Side-chain changes in a minibinder against the epsilon subunit of CO dehydrogenase/acetyl-CoA synthase

The starting design was an 87-residue minibinder that laid its β-strands against a largely helical surface of the target, with an aspartate-rich loop beside a basic patch. The target was subunit epsilon of the CO dehydrogenase/acetyl-CoA synthase complex from Euryarchaeota. All structures and shifts in binding described here were computed predictions, not measurements.

Target sequence: MAKPYFPGNVPGIKTALAVTPKQAAKIIKKAKRRIVITGSQLQEVEEAIKLADGALVVAPRTLPKFKEKGAHPVSMNKVNITNLLRDASQWHGLDGKGPYDLAIYMGSPYYFESQMLSCLKHFSSCKTIAVSRFYQPNATYSLDNMKEDKWKKALADLVKFMEE

Starting design: GFAVTVSKNGIRFVLLSDDDDDDDNVYVMIYDGKNRRLMIFRIRRDRDPRRTARRAKRSVRRARREGLDISDDDLDFIDDAIDRAFQ

Backbone model:
């Protein structure tokens, strides 16, 4: 089990469990209903599509990139989708078939994404996993900090382990 | 896009805008740590940043009226943060 990352003087709120790509794949596969939420900084569109199980929400300005790859995501700003996820008693999912137990956040600006994750950690039963180059202490689970040259392999490995 | 966060006395105020959005919205998030409550307001950005600031301040006061434990001192530091964000 990977050790949690503890940035400096972060106050005593529980921080995300740092996970390897293999551990992340295991967590994602165990979810009953998962949703993938992507931001404008994401370069790895195909990998995000593969991680989604029919539930993909993309930043509105990135919608054409996903359509070019044959995907049919919902476009919605991140505050709106996060607020829907916060209210699982009132929101029944993109398809009306029930709430999600895992939200996967990828490719949003770090401090913006951190606030979305904090919202869900404190106010929702929906677990989160940050699939990003930088550790997100406000998630439930997060990939650990890594250099840019390691990121593409880490994401490719995650997708590969999903297929096992 | 931008993110402004201030915290004091168990209140966290967050002001967010996301470059991904085409709708020109600013989001006001107010965490009341004492009562473990969160309110999120969506306000439309105005061409005049002072109008955007006034809308943000009204959202904070609405949160207080709706039960968040926001003191007069809390309003002061939040108003200052809003004013700095929209100079």

On the binder's second strand, R12 hydrogen-bonded to target S118, V14 lay against target Q115, and L16 met target F112 and Q115. On the third, Y27, M29 and Y31 rested on target V79, M116 and F123, respectively, while L38 on the fourth reached target R86, C119 and F123. In the binder's loop, D18 and D20 formed salt bridges with target K78, and D22 with target R61. Each variant made one change to the best design so far and was compared with it.

The first variant, L38D, put a carboxylate in place of the binder leucine that lay against target R86, C119 and F123. Computed binding went down sharply. The model could not place this variant reliably, but a short, charged side chain probably suited the nonpolar cysteine and phenylalanine poorly, even with an arginine nearby.

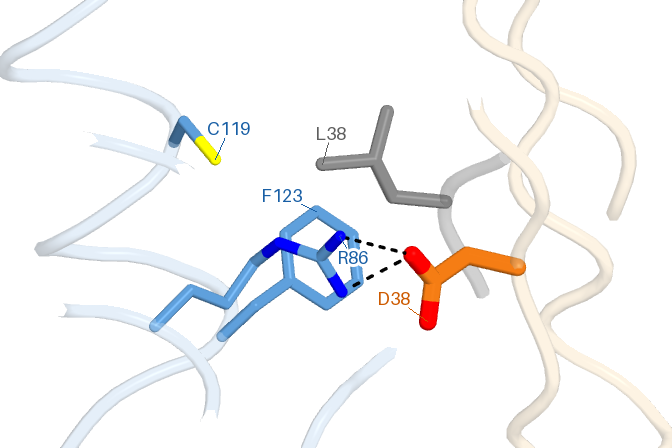
Binder change L38D with target R86, C119 and F123, showing the old side chain in gray, the new one in orange and target residues in blue. In every panel, a dashed line is a polar contact in that particular model; some don't hold up in repeat predictions, and the text doesn't count them.

R12H exchanged the binder arginine that hydrogen-bonded to target S118 for histidine. This variant was expected to be a weaker binder. The histidine instead lay against target N9 and bonded to its backbone, while binder M29 lost target M116 and binder L38 lost target C119. The shorter side chain may have lacked the reach to hold the target helix.

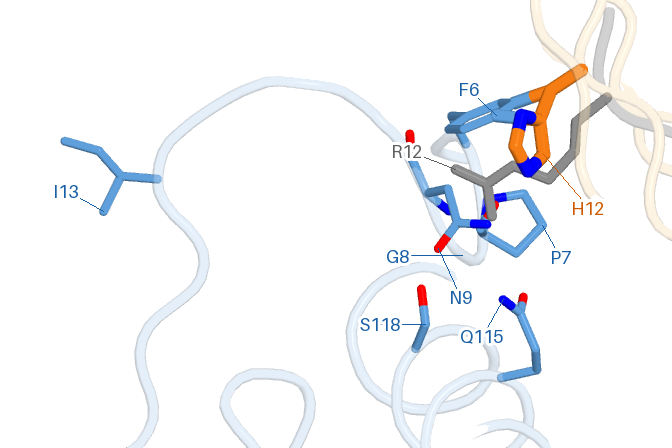
Binder change R12H with target N9, Q115, S118 and nearby residues.

R37W placed tryptophan on the binder's fourth strand, where arginine only grazed target F123. The change was expected to hurt. The tryptophan found no lasting partner on the target, and with so little contact to lose, the interface offered no clear explanation.

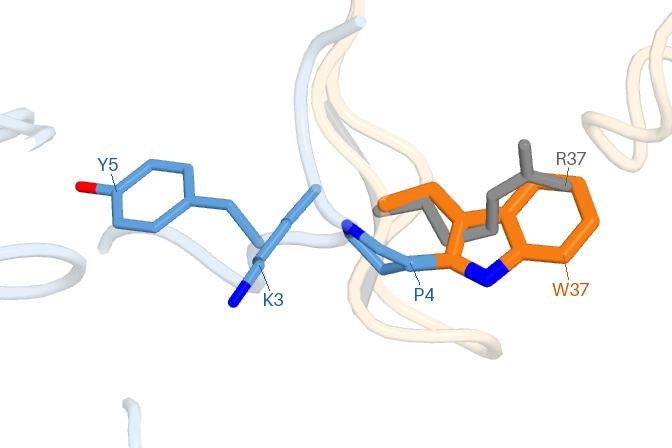
Binder change R37W near target K3, P4 and Y5, with the old binder superimposed on the new pose.

In the binder's loop, D22W replaced an aspartate that rested on target R61 and formed a salt bridge with it. Computed binding was essentially unchanged, and the starting design was retained. The tryptophan still lay against R61, without the charge pair, and binder M29 lost its contact with target M116. Packing a broad ring against the arginine may have made up for the salt bridge.

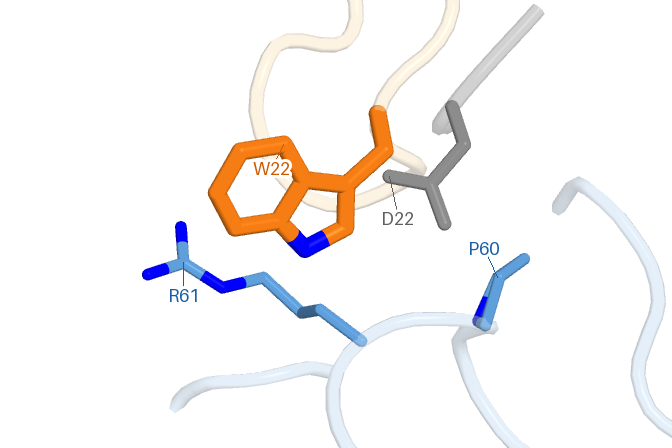
Binder change D22W with target P60 and R61.

T5V swapped a hydroxyl for a methyl group on the binder's first strand, where threonine made only glancing contact with target Q115. Computed binding went up greatly, and this became the best design so far. The valine settled against Q115 and the binder shifted. Binder D18 took over hydrogen bonding to target S40 from binder D20, which now lay against target R61 and replaced binder D19 in making a backbone hydrogen bond to it. Valine keeps the branched shape that suits a strand and probably fitted the glutamine's methylene groups better, though the rearranged loop may also have contributed.

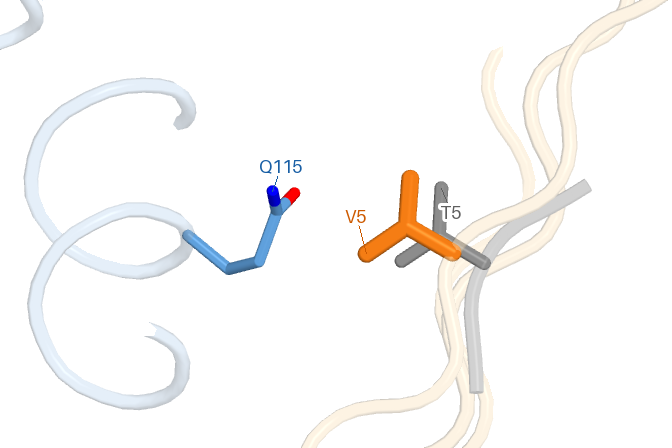
Binder change T5V with target Q115.

With T5V carried forward, R12F put an aromatic ring in place of the binder arginine bonded to target S118. The result was expected to be a much weaker binder. The phenylalanine merely brushed target N9, and as the pose moved, binder V5, Y27 and L38 lost their packing against target Q115, N77 and C119, respectively. As with histidine, losing the link to S118 seemed to loosen other parts of the sheet's contact.

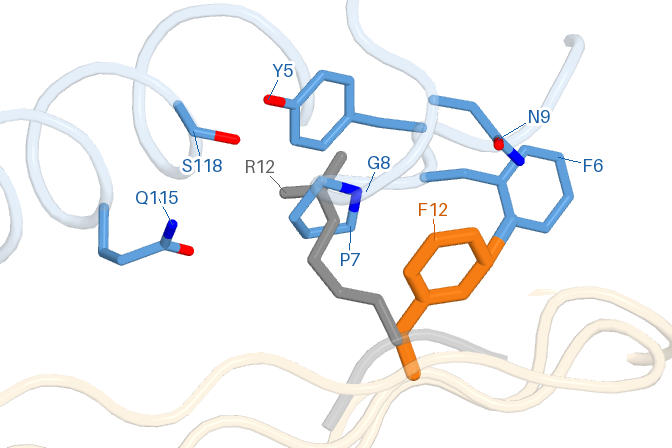
Binder change R12F with target Y5 through N9, Q115 and S118.

R37V introduced a small, branched side chain where the binder's arginine lightly touched target F123. Computed binding fell steeply. The valine touched F123 just as lightly, but the binder moved and its loop returned toward the starting arrangement, with binder D18 losing target S40 and binder D20 losing its backbone bond and packing with target R61. Since tryptophan had also been unfavorable, the arginine may have mattered indirectly, in a way its own contacts did not reveal.

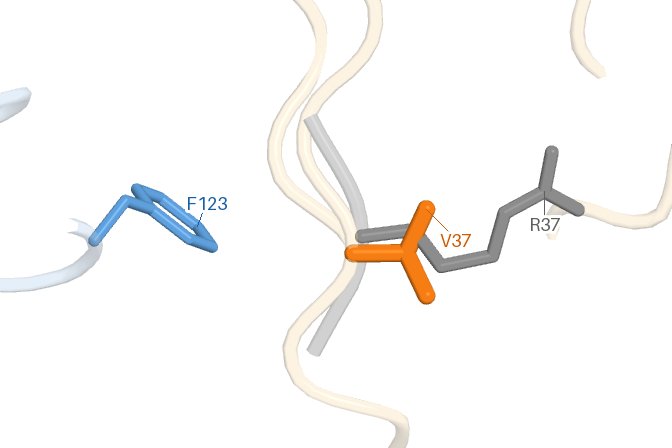
Binder change R37V with target F123.

The neighboring binder arginine, which skimmed target H122 and F123, received the same substitution in R36V. This was expected to hurt badly. No dependable bound arrangement emerged, and the arginine's faint contacts did not account for so large an effect.

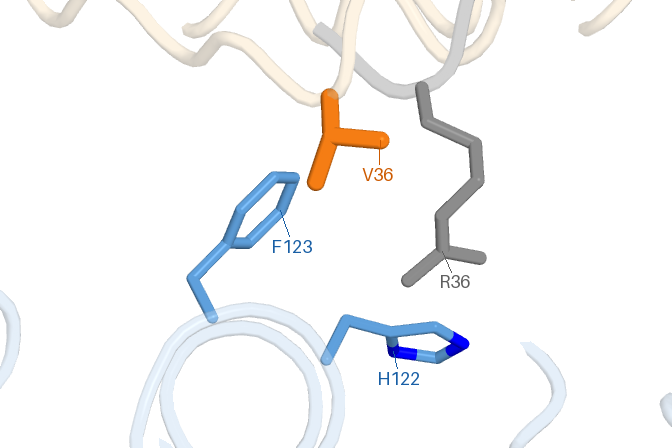
Binder change R36V with target H122 and F123.

A3V enlarged an alanine on the binder's first strand that sat against target Y111. The change was expected to help, and it joined T5V in the best design so far. The valine reached both Y111 and target F112, while binder R12 gained a hydrogen bond to target Q115 and the backbone of binder L38 gained one to target R86. The added methyl groups probably filled space beside the aromatic rings and seated the sheet more closely.

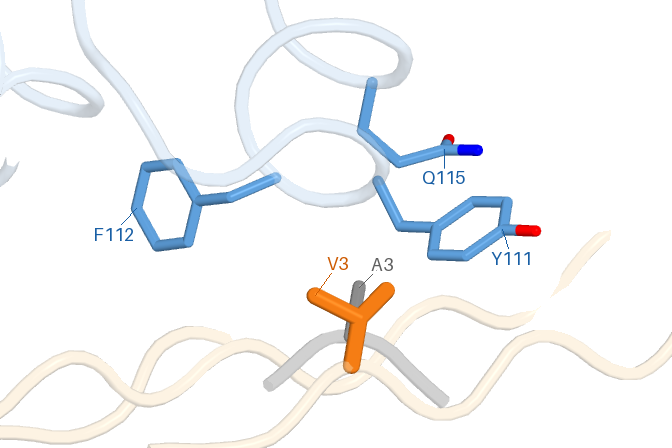
Binder change A3V with target Y111, F112 and Q115.

R12T shortened the binder arginine that now bonded to both Q115 and S118 of the target. Computed binding went down by a wide margin. The threonine hydrogen-bonded to target N9 instead, and the backbone bond from binder L38 to target R86 disappeared. Histidine, phenylalanine and threonine had all ended up beside N9, suggesting that the position needed length as well as a hydrogen-bond donor to engage the helix.

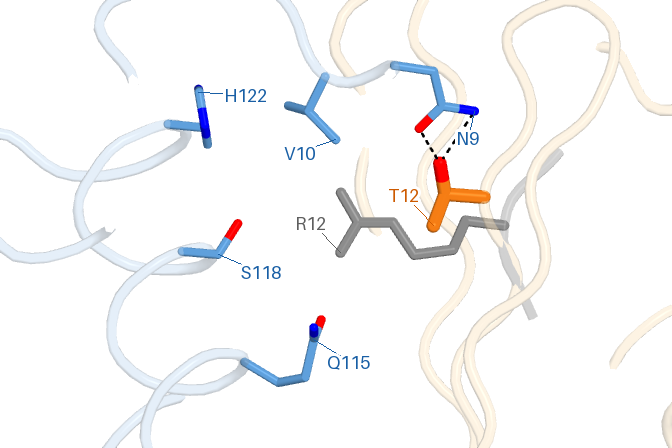
Binder change R12T with target N9, V10, Q115, S118 and H122.

L16F brought a larger hydrophobic residue to the binder's second strand, where leucine nestled against target F112 and Q115. This variant was expected to be a far weaker binder. Its position on the target was uncertain, so no new contacts could be assigned. The rigid ring may have been too bulky for a space that leucine already filled.

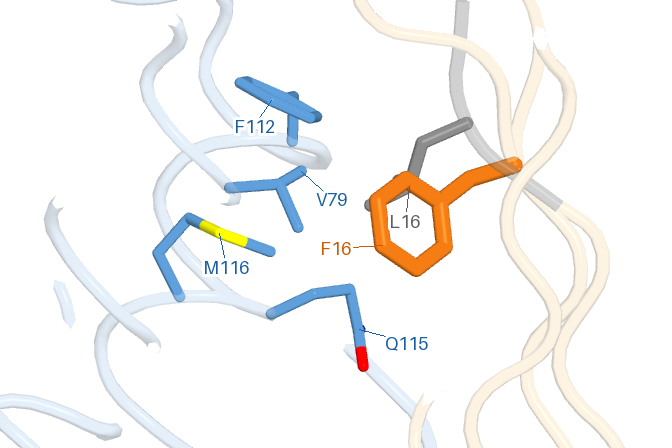
Binder change L16F with target V79, F112, Q115 and M116.

R36W set a large aromatic group at the binder position that lay at the fringe of target H122 and F123. Computed binding dropped heavily, and the model settled on no trustworthy pose. That small and large nonpolar residues fared alike hinted at a need for arginine's charge or polarity, although the contacts could not confirm this.

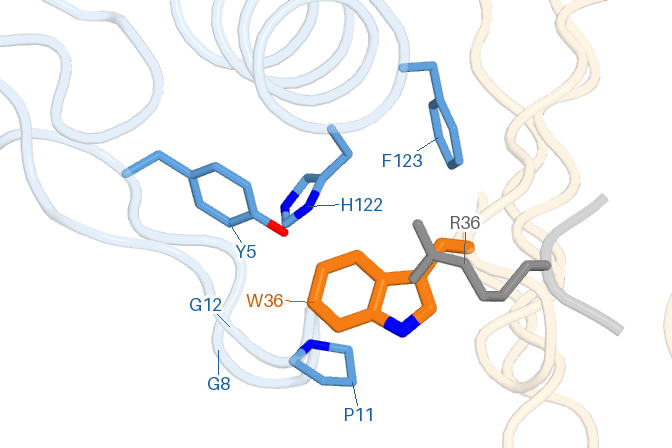
Binder change R36W with target Y5, G8, P11, G12, H122 and F123.

D19I replaced a binder loop aspartate that by then had only marginal contact with target R61. The change was expected to hurt severely. The complex could not be modelled with confidence. A branched, nonpolar residue may have disturbed the loop's shape or reduced its attraction to the basic patch.

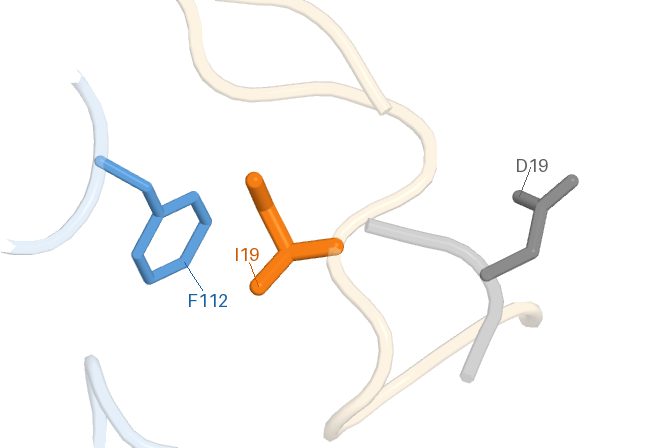
Binder change D19I near target F112, with the variant superimposed on the earlier design's pose.

On the binder's third strand, Y27R removed a tyrosine that hydrogen-bonded to target N77 and lay across both N77 and V79. A much weaker binder was predicted. The arginine kept contact with V79 but bonded to target N80, and the pose shifted. Binder V3 lost target Y111, and binder D20 gave up its packing on target R61 and displaced binder D18 at target S40. The tyrosine probably supplied a flat surface and a well-placed hydroxyl that a flexible cation could not reproduce.

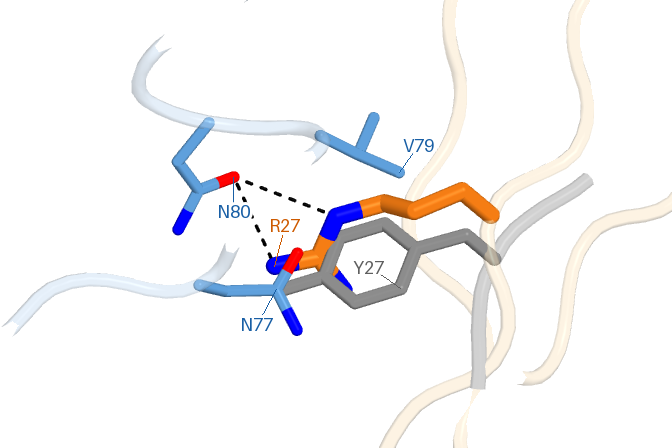
Binder change Y27R with target N77, V79 and N80.

L38V trimmed the binder leucine that contacted target R86, C119 and F123 and bonded to R86 through its backbone. Computed binding went down. The valine still met R86 and F123 but lost C119 and the hydrogen bond. Binder Y31 picked up packing on C119, while binder D20 lost its backbone bond to target R61. Together with the aspartate variant, this suggested that the site needed both leucine's nonpolar character and its reach.

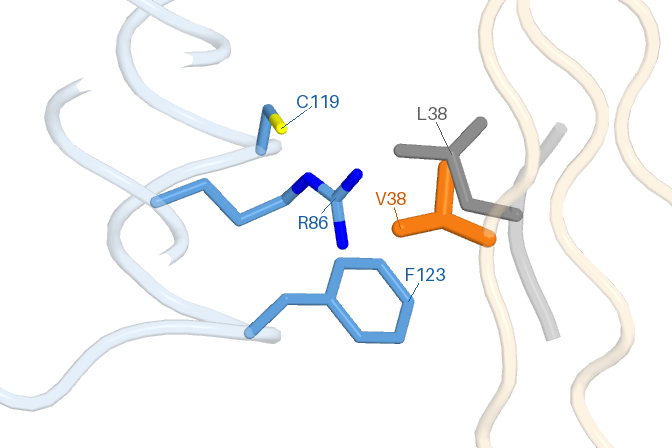
Binder change L38V with target R86, C119 and F123.

D21M altered a binder loop aspartate that sat against target N77 and K78 and hydrogen-bonded to the K78 backbone. It was expected to hurt considerably. The methionine lay against target N77 and F112, leaving K78. Binder D20 moved from the backbone of target R61 toward target G39 and S40, and the bonds from binder D18 to target S40 and from binder R12 to target Q115 were lost. The aspartate had probably pinned the loop with a hydrogen bond that nonpolar contact could not replace.

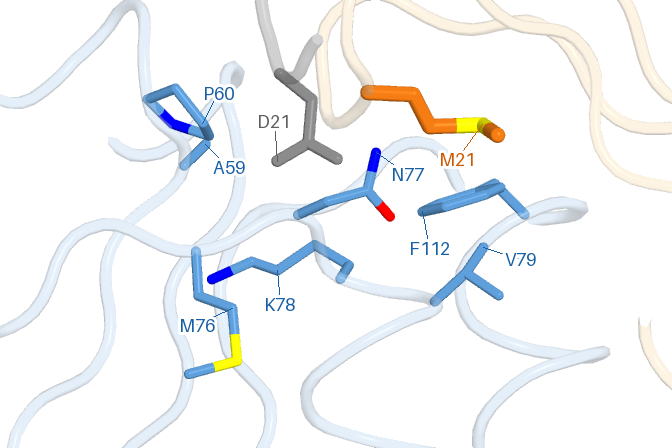
Binder change D21M with target N77, K78, F112 and surrounding residues.

V5N put a polar amide where the binder's valine rested on target Q115. Computed binding declined sharply. The asparagine scarcely reached Q115, and binder D20 again turned from target R61 toward target G39 and S40, with binder D18 losing its bond to S40. Both threonine and asparagine thus did worse than valine, consistent with this glutamine serving as a packing surface for position 5 more than as a polar partner.

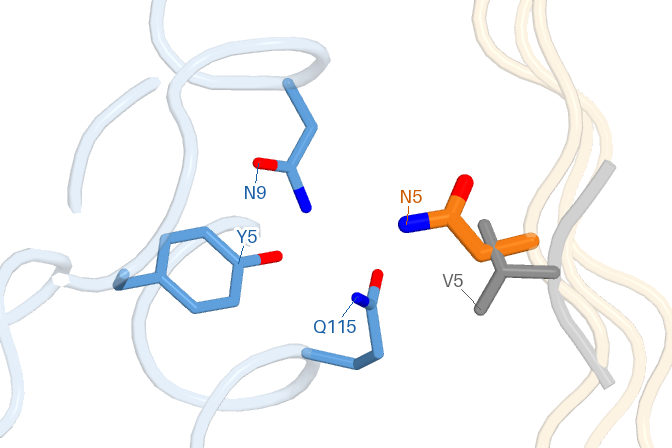
Binder change V5N with target Y5, N9 and Q115.

The best design overall carried A3V and T5V. It was expected to be a much stronger binder than the starting design, and its interface was predicted with confidence.

Final design: GFVVVVSKNGIRFVLLSDDDDDDDNVYVMIYDGKNRRLMIFRIRRDRDPRRTARRAKRSVRRARREGLDISDDDLDFIDDAIDRAFQ

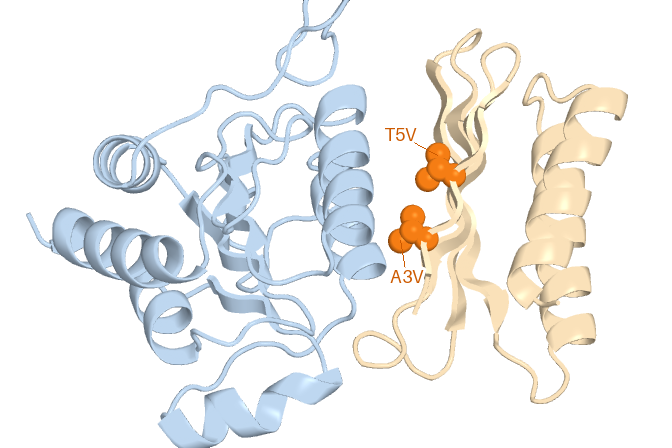
The final complex, with the target in pale blue, the binder in pale orange and the side chains that differ from the start as orange spheres.

The predictions favored a binder that covered target Y111, F112 and Q115 with modestly sized aliphatic side chains: valines at binder positions 3 and 5 and leucine at 16, alongside the untested V14. They also favored a long hydrogen-bond donor, arginine, at binder position 12 for target Q115 and S118, tyrosine at 27 for target N77 and V79, and leucine at 38 for target R86, C119 and F123. Near target S40, R61, N77 and K78 they preferred an acidic binder loop that kept D19 and D21, although position 22 tolerated tryptophan in the starting design. The binder changes to avoid were polar residues at 5, shorter side chains at 12, an aromatic ring at 16, arginine at 27, a shorter or acidic residue at 38, and nonpolar replacements at 19, 21, 36 or 37, even where the original residue hardly met the target.